# Substitutions in a nanobody directed at the C-terminal domain of FliG

The target was the C-terminal domain of a bacterial FliG, a protein of the flagellar rotor. The site was a largely helical surface that combined hydrophobic and charged side chains and included a short loop.

Target sequence: NTAIQEILKRADKKALTLALKGADDELKEKFFSNMSKRGVEAMKEEMEFMGPVKLKDVEKAQHEIVEIVRELDSE

The starting binder was a 123-residue nanobody (VHH): QVQLVESGGGLVQAGGSLRLSCAASGRTISTYVMAWFRQAPGKEREFVAAVLGRAFTLYADSVKGRFTISRDNAKNTVFLQMNSLKPEDTAVYYCAAGRSMFRPSIEDEYDYWGQGTQVTVSS

In silico complex, binder last:
Amino acid sequence: NTAIQEILKRADKKALTLALKGADDELKEKFFSNMSKRGVEAMKEEMEFMGPVKLKDVEKAQHEIVEIVRELDSE
Amino acid sequence: QVQLVESGGGLVQAGGSLRLSCAASGRTISTYVMAWFRQAPGKEREFVAAVLGRAFTLYADSVKGRFTISRDNAKNTVFLQMNSLKPEDTAVYYCAAGRSMFRPSIEDEYDYWGQGTQVTVSS
């Protein structure tokens, strides 16, 4: 949970939202359970607003999140 | 090339505990997503748990609160602590290694698999 909370703090919100559009349900639920109800509702609304997205854009956003995870692992 | 060898399986009574180990060789597992899957007789192999990075963990709903995945990168080993075991947990348990941080429950995302270890929970 601490790692998720640090990712939530450091990540660009648009990038995280896009990255999670490409995530499996298990990972999405892990993030949502670490967010406020208002925050989850806002993110789900943003995902709906985005509609269909290009795989390339999702992968780029996911790469940005992976770099944050690597930074946390090295701390 | 990564080789994965599971151990710690066996026969245990319902309500009991068992600890599985997955020893990796060939490469360090520190950069891999490590996971446990299981396959009961006549069923599809299903996701149990994954550890991403040092301590970022995920669990299938059926095992949350009872199972704990952990990794020891210094020993190149992954563990699955299984508590409050039920007959429904009876299965061959597989260790897997992959690089898909965002789809850890999808078995096709894993490149390396162990041979499996049998866990049998009797009533």

Residues are numbered sequentially along each chain, without an antibody numbering scheme. All structures and outcomes here were computed, and none was tested experimentally.

In the starting model, the binder's CDR2 reached from target Ile4, Leu27 and Lys30 across to Asp73. CDR3 lay along the target's Ala23–Asp24 loop and the helix bearing Gln62, Ile65 and Val69, while framework Phe47 touched target Glu26. Each variant carried one new substitution in the binder and was compared with the parent sequence, meaning the best design up to that point.

## 1. Leu58 in CDR2

The variant with histidine in place of Leu58 was predicted to be a weaker binder than the parent sequence. Leucine had rested against target Leu27 and Lys30, whereas histidine met only Glu26. Elsewhere, binder Thr31 and Leu52 gained contacts with target Arg70 and Val69, but Phe56 left target Lys30, and Pro104 and the Ser105 backbone left target Asp24. The polar ring probably fitted this spot less well and shifted the binder. Leu58 was kept.

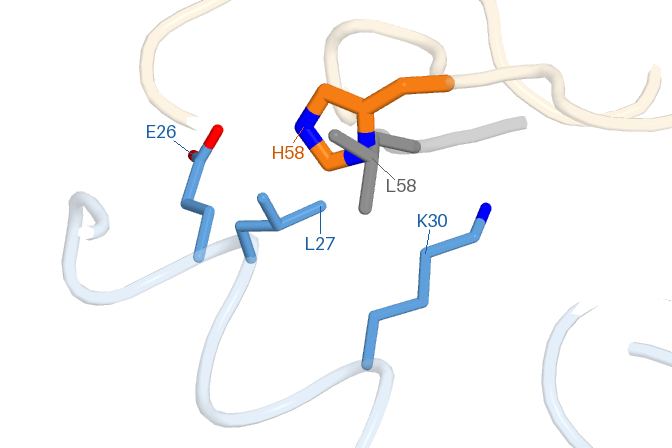
Histidine (orange, new) in place of Leu58 (gray, old), with target Glu26, Leu27 and Lys30 in blue. Only one of the repeated predictions is pictured each time, with dashes for its possible hydrogen bonds; only those that persist from model to model count as bonds in the text.

## 2. Ala55 in CDR2

Arginine in place of Ala55 strengthened predicted binding. Alanine had made no consistent contact, while arginine donated a hydrogen bond to the backbone of target Leu72. Carbonyl groups near the end of a helix often lack partners, and a long, positively charged side chain is well suited to reach them. Arg55 became part of the parent sequence.

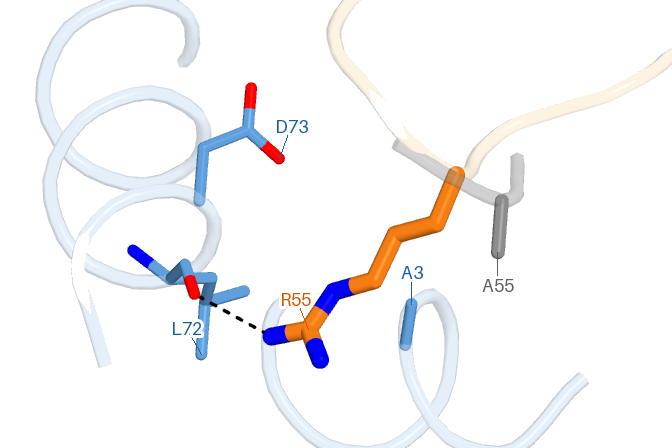
Arginine in place of Ala55, with target Ala3, Leu72 and Asp73.

## 3. Arg103 in CDR3

Once isoleucine was put in place of Arg103, the modelled interaction was severely undermined. Arginine had lain against target Ala23 and Asp24, and without it the binder could not be placed reliably. A short, branched hydrocarbon was presumably a poor exchange for a flexible, positive side chain beside an acidic loop. The substitution was discarded.

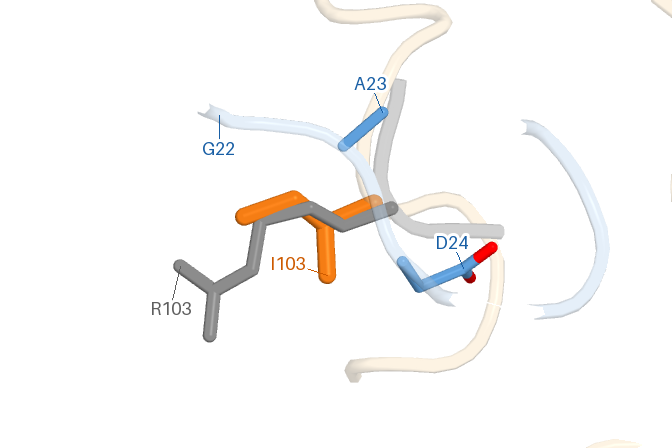
Isoleucine in place of Arg103, with target Gly22, Ala23 and Asp24.

## 4. Gly53 in CDR2

With serine in place of Gly53, the predicted interaction was reinforced. Glycine had only grazed target Asp73, but serine formed a hydrogen bond with it. A small hydroxyl group can satisfy a nearby carboxylate while adding little bulk, which likely explained the gain. Binder Leu58 also picked up target Glu26, and Met101 lost a contact with target Val66. Ser53 was carried forward alongside Arg55.

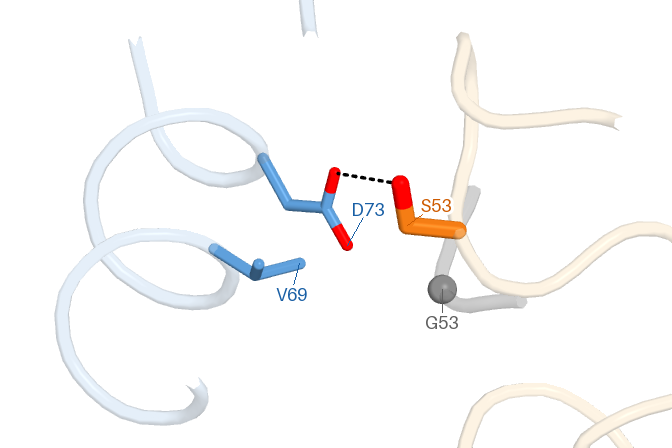
Serine in place of Gly53, with target Val69 and Asp73.

## 5. Phe56 in CDR2

For glutamate in place of Phe56, computed affinity fell far below that of the parent sequence. The phenyl ring had sat among target Ile4, Leu27, Lys30 and Phe31, and the variant had no well-defined binding mode. Burying a carboxylate in such a nonpolar patch would be costly, and the nearby lysine apparently could not compensate. The parent sequence stood.

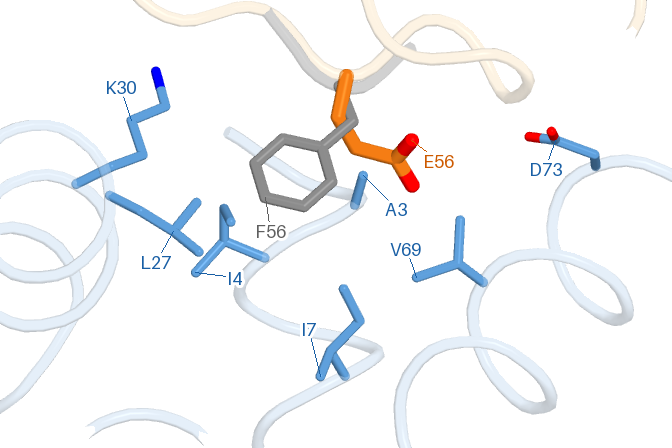
Glutamate in place of Phe56, laid onto the parent's pose, with target Ala3, Ile4, Ile7, Leu27, Lys30, Val69 and Asp73.

## 6. Asp108 in CDR3

The variant with glycine in place of Asp108 was predicted to bind about as well as the parent sequence. Neither residue made a lasting contact with the target, so removing the charge and loosening the backbone here seemed to matter little. With nothing gained, Asp108 stayed.

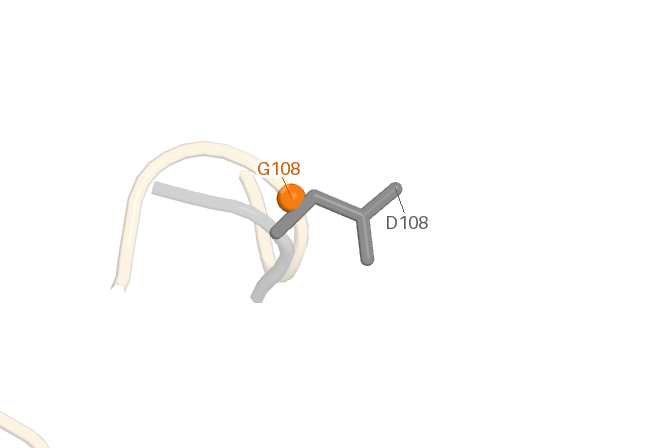
Glycine in place of Asp108, with no target residue close enough to be drawn.

## 7. Ser105 in CDR3

Aspartate in place of Ser105 greatly weakened predicted binding. Serine had hydrogen-bonded to target Asp24 through both its backbone and its side chain, and had touched Glu26. The variant's position on the target was uncertain. Aspartate would remove a hydrogen-bond donor and set a negative charge beside two acidic residues, a plausible cause of the loss. Ser105 was retained.

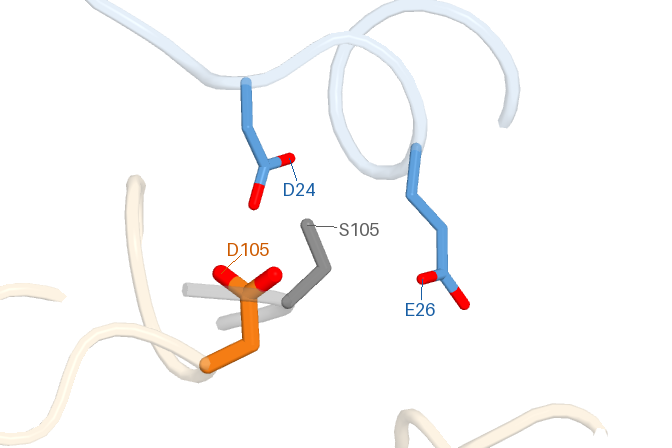
Aspartate in place of Ser105, with target Asp24 and Glu26.

## 8. Pro104 in CDR3

Once histidine stood in place of Pro104, the computed interaction was badly undermined. Proline had rested on target Asp24, and no dependable arrangement emerged for histidine. Proline restricts the backbone, so it may have held its CDR3 neighbours in register with the target loop, although the larger ring could also have crowded the site. Proline remained in the parent sequence.

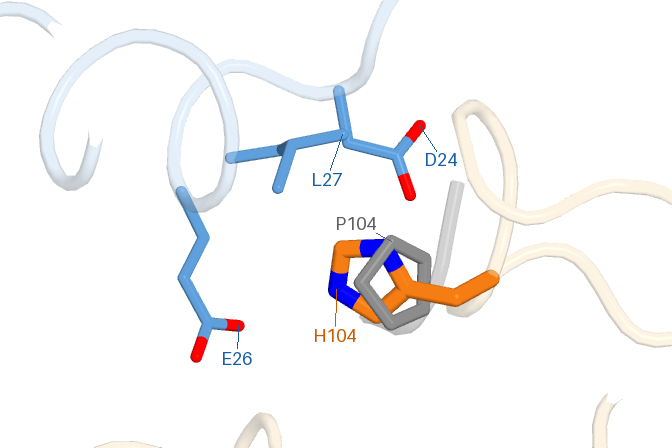
Histidine in place of Pro104, with target Asp24, Glu26 and Leu27.

## 9. Leu58 in CDR2

With lysine in place of Leu58, the predicted interaction suffered heavily. In this parent, leucine touched target Glu26, Leu27 and Lys30, whereas the lysine variant could not be docked with any certainty. Pairing with Glu26 might have seemed possible, but the charge would also lie near Leu27 and Lys30. Together with the histidine result, this suggested a preference for a nonpolar side chain. Leu58 was again kept.

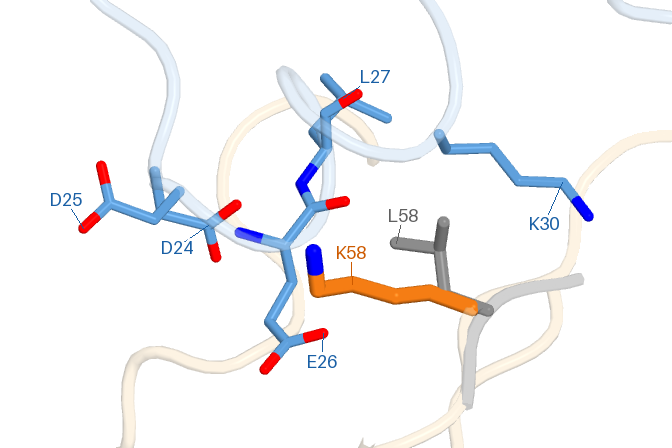
Lysine in place of Leu58, laid onto the parent's pose, with target Asp24, Asp25, Glu26, Leu27 and Lys30.

## 10. Arg103 in CDR3

For tyrosine in place of Arg103, predicted affinity was sharply diminished. Tyrosine kept the contact with target Ala23 and reached Gln62, forming a hydrogen bond, but gave up Asp24. Binder Phe47 and Ser105 also lost target Glu26, and Ile106 lost target Asp24. The new bond evidently did not repay the looser hold on this acidic stretch. Like isoleucine, tyrosine lacks arginine's charge and flexibility, and it was not adopted.

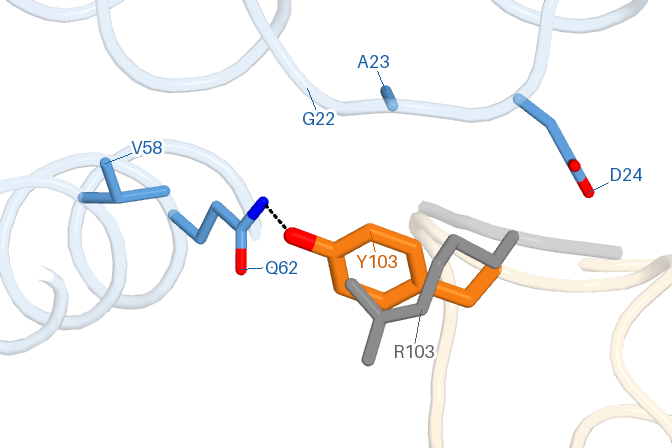
Tyrosine in place of Arg103, with target Gly22, Ala23, Asp24, Val58 and Gln62.

## 11. Ile106 in CDR3

The variant with valine in place of Ile106 was expected to be about as effective a binder as the parent sequence. Isoleucine had leaned on target Asp24, which valine, one carbon smaller, only brushed. That contact therefore appeared to be peripheral. The parent sequence kept Ile106.

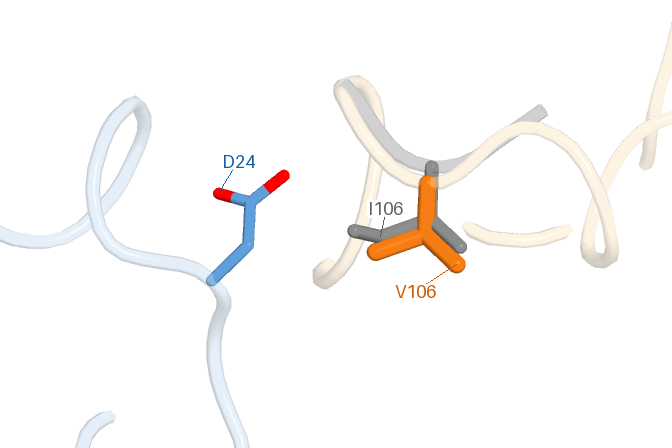
Valine in place of Ile106, with target Asp24.

## 12. Phe102 in CDR3

Valine in place of Phe102 weakened modelled binding drastically. The ring had occupied a pocket formed by target Ala19, Ala23, Leu27, Gln62 and Ile65, while the residue's backbone hydrogen-bonded to that of Asp24. With valine, the model settled on no reliable complex. So short a side chain would probably leave much of the pocket empty. Phe102 stayed.

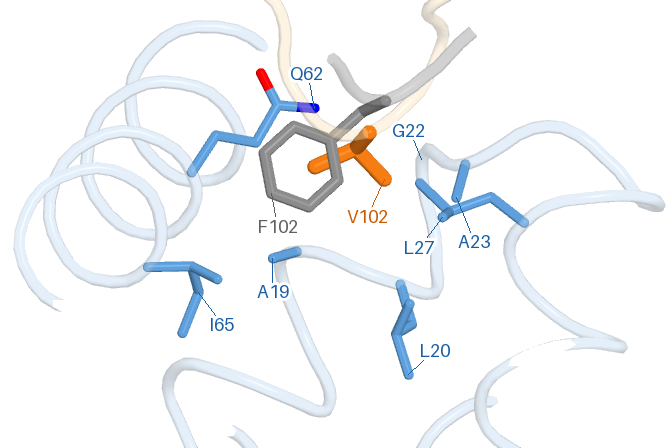
Valine in place of Phe102, with target Ala19, Leu20, Gly22, Ala23, Leu27, Gln62 and Ile65.

## 13. Phe102 in CDR3

Once leucine was introduced in place of Phe102, the predicted interaction was severely undermined. Leucine is longer than valine and also hydrophobic, yet it too left the binder's placement unresolved. Hydrophobicity alone thus seemed insufficient for the pocket between target Ala23, Leu27 and Ile65, which probably needed the size and flat shape of the ring. The substitution was dropped.

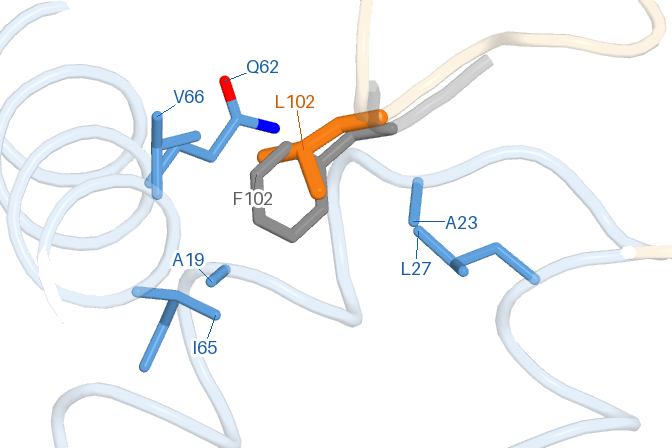
Leucine in place of Phe102, with target Ala19, Ala23, Leu27, Gln62, Ile65 and Val66.

## 14. Arg103 in CDR3

With isoleucine in place of Arg103, now in a parent carrying Ser53, the computed interaction was again greatly impaired. Arginine's contacts with target Ala23 and Asp24 gave way to an uncertain binding mode, as in variant 3. The added hydrogen bond in CDR2 apparently could not offset this change in CDR3, and Arg103 was retained.

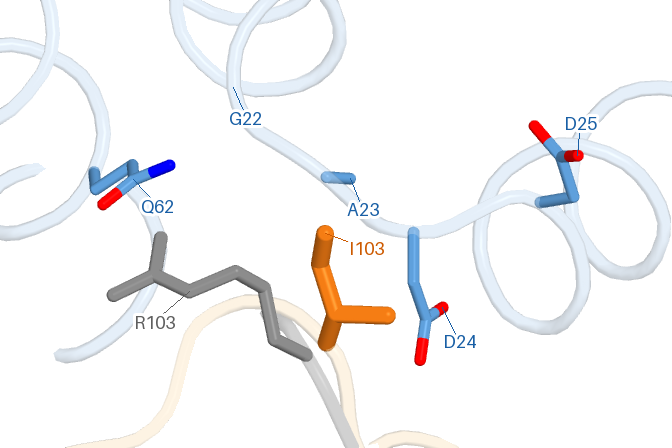
Isoleucine in place of Arg103, laid onto the parent's pose, with target Gly22, Ala23, Asp24, Asp25 and Gln62.

## 15. Phe56 in CDR2

For leucine in place of Phe56, predicted affinity improved over the parent sequence. Phenylalanine had contacted target Ile4, Leu27, Lys30 and Phe31. Leucine kept Ile4 and exchanged the others for Ala3 and Val69. It preserved the nonpolar character that glutamate had removed, and its branched shape may have fitted better between these helices, though the contacts alone did not establish why. Leu56 joined Ser53 and Arg55 in the parent sequence.

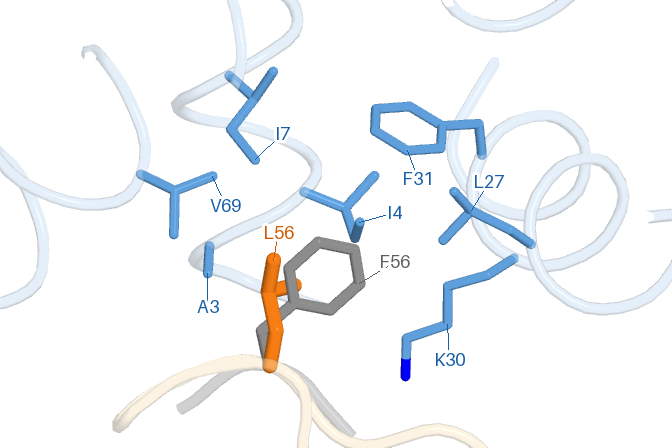
Leucine in place of Phe56, with target Ala3, Ile4, Ile7, Leu27, Lys30, Phe31 and Val69.

## 16. Leu56 in CDR2

The variant with asparagine in place of Leu56 was predicted to be a far weaker binder. Leucine had nestled against target Ala3, Ile4 and Val69, and asparagine yielded no trustworthy model of the complex. The two side chains are similar in shape, so polarity was the likely problem, since these target side chains offer an amide no hydrogen-bonding partner. Leu56 was kept.

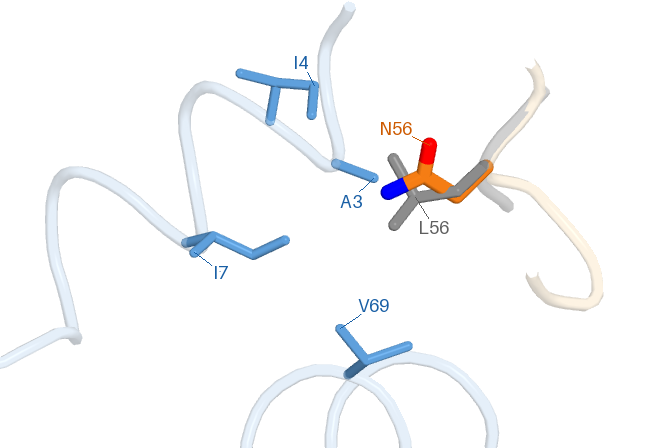
Asparagine in place of Leu56, laid onto the parent's pose, with target Ala3, Ile4, Ile7 and Val69.

## 17. Leu56 in CDR2

Alanine in place of Leu56 greatly weakened predicted binding, and the binder's orientation was again poorly defined. A methyl group is nonpolar but could hardly span target Ala3, Ile4 and Val69 as leucine had. Taken together, the variants at this position implied a need for both hydrophobicity and sufficient bulk. The parent sequence was unchanged.

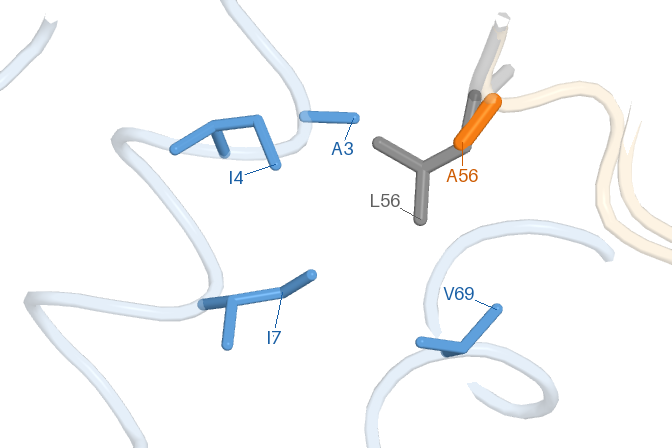
Alanine in place of Leu56, laid onto the parent's pose, with target Ala3, Ile4, Ile7 and Val69.

## 18. Ser53 in CDR2

Once glycine was restored in place of Ser53, the modelled interaction was undermined. The hydrogen bond to target Asp73 disappeared, leaving only glancing contact with Val69 and Asp73. This reversal mirrored variant 4 and suggested that the hydroxyl still contributed with Leu56 present. Ser53 was retained.

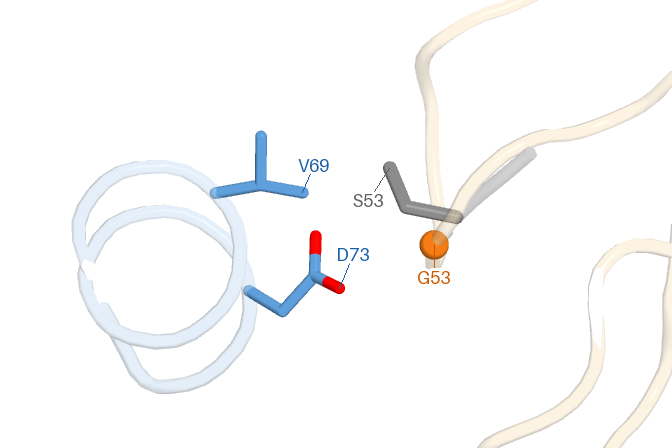
Glycine in place of Ser53, with target Val69 and Asp73.

## 19. Ser105 in CDR3

With aspartate in place of Ser105, this time in the Leu56 background, the predicted interaction was again severely disrupted. Serine had bonded to target Asp24 and touched Glu26, while the variant had no clear placement. As in variant 7, charge repulsion and the loss of a donor were the likely causes. Ser105 stayed.

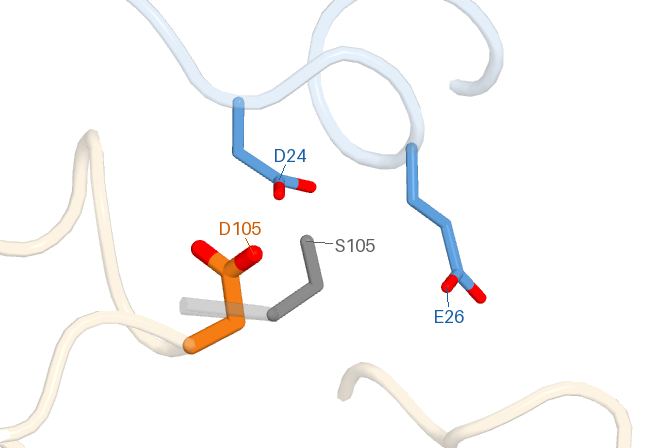
Aspartate in place of Ser105, with target Asp24 and Glu26.

## The final design and what the target wants

The best design was variant 15, with serine in place of Gly53, arginine in place of Ala55 and leucine in place of Phe56. It was predicted to bind far better than the starting nanobody, and its interface was modelled with confidence.

Final sequence: QVQLVESGGGLVQAGGSLRLSCAASGRTISTYVMAWFRQAPGKEREFVAAVLSRRLTLYADSVKGRFTISRDNAKNTVFLQMNSLKPEDTAVYYCAAGRSMFRPSIEDEYDYWGQGTQVTVSS

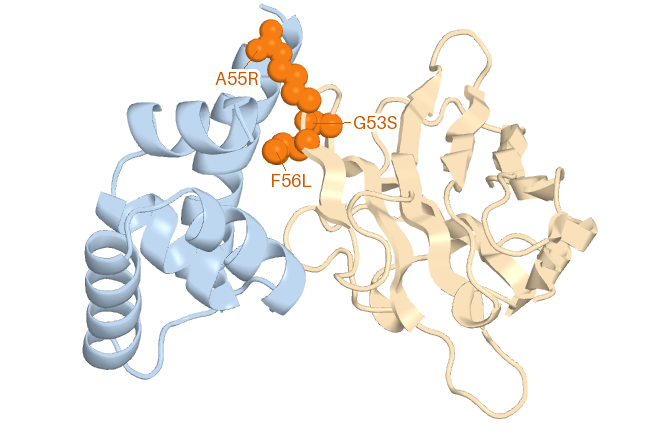
The whole final complex, with the target in pale blue, the binder in pale orange and the side chains that differ from the start as orange spheres.

In CDR3, the predictions favored the original residues from 102 to 105. These were phenylalanine in the pocket lined by target Ala23, Leu27, Gln62 and Ile65, arginine and proline along the Asp24 loop, and serine donating hydrogen bonds to Asp24. Binder positions 106 and 108 tolerated the smaller residues tried, without benefit.

In CDR2, where all the gains arose, they favored hydrogen-bond donors facing the target's C-terminal end: serine at 53 for Asp73, and arginine at 55 for the backbone of Leu72 and, in the final model, Glu75. They also favored leucine at 56 against target Ala3, Ile4 and Val69, and at 58 against target Leu27 and Lys30. Binder Phe47, Arg54, Thr57 and Met101 made contacts too, but were never varied.

The predictions argued against polar or charged side chains at binder positions 56 and 58, too little bulk at 56, and smaller aliphatic residues at 102. They also disfavored exchanging Arg103 for an uncharged hydrophobic or aromatic residue, putting histidine in place of Pro104, and bringing a negative charge at 105 up against target Asp24 and Glu26.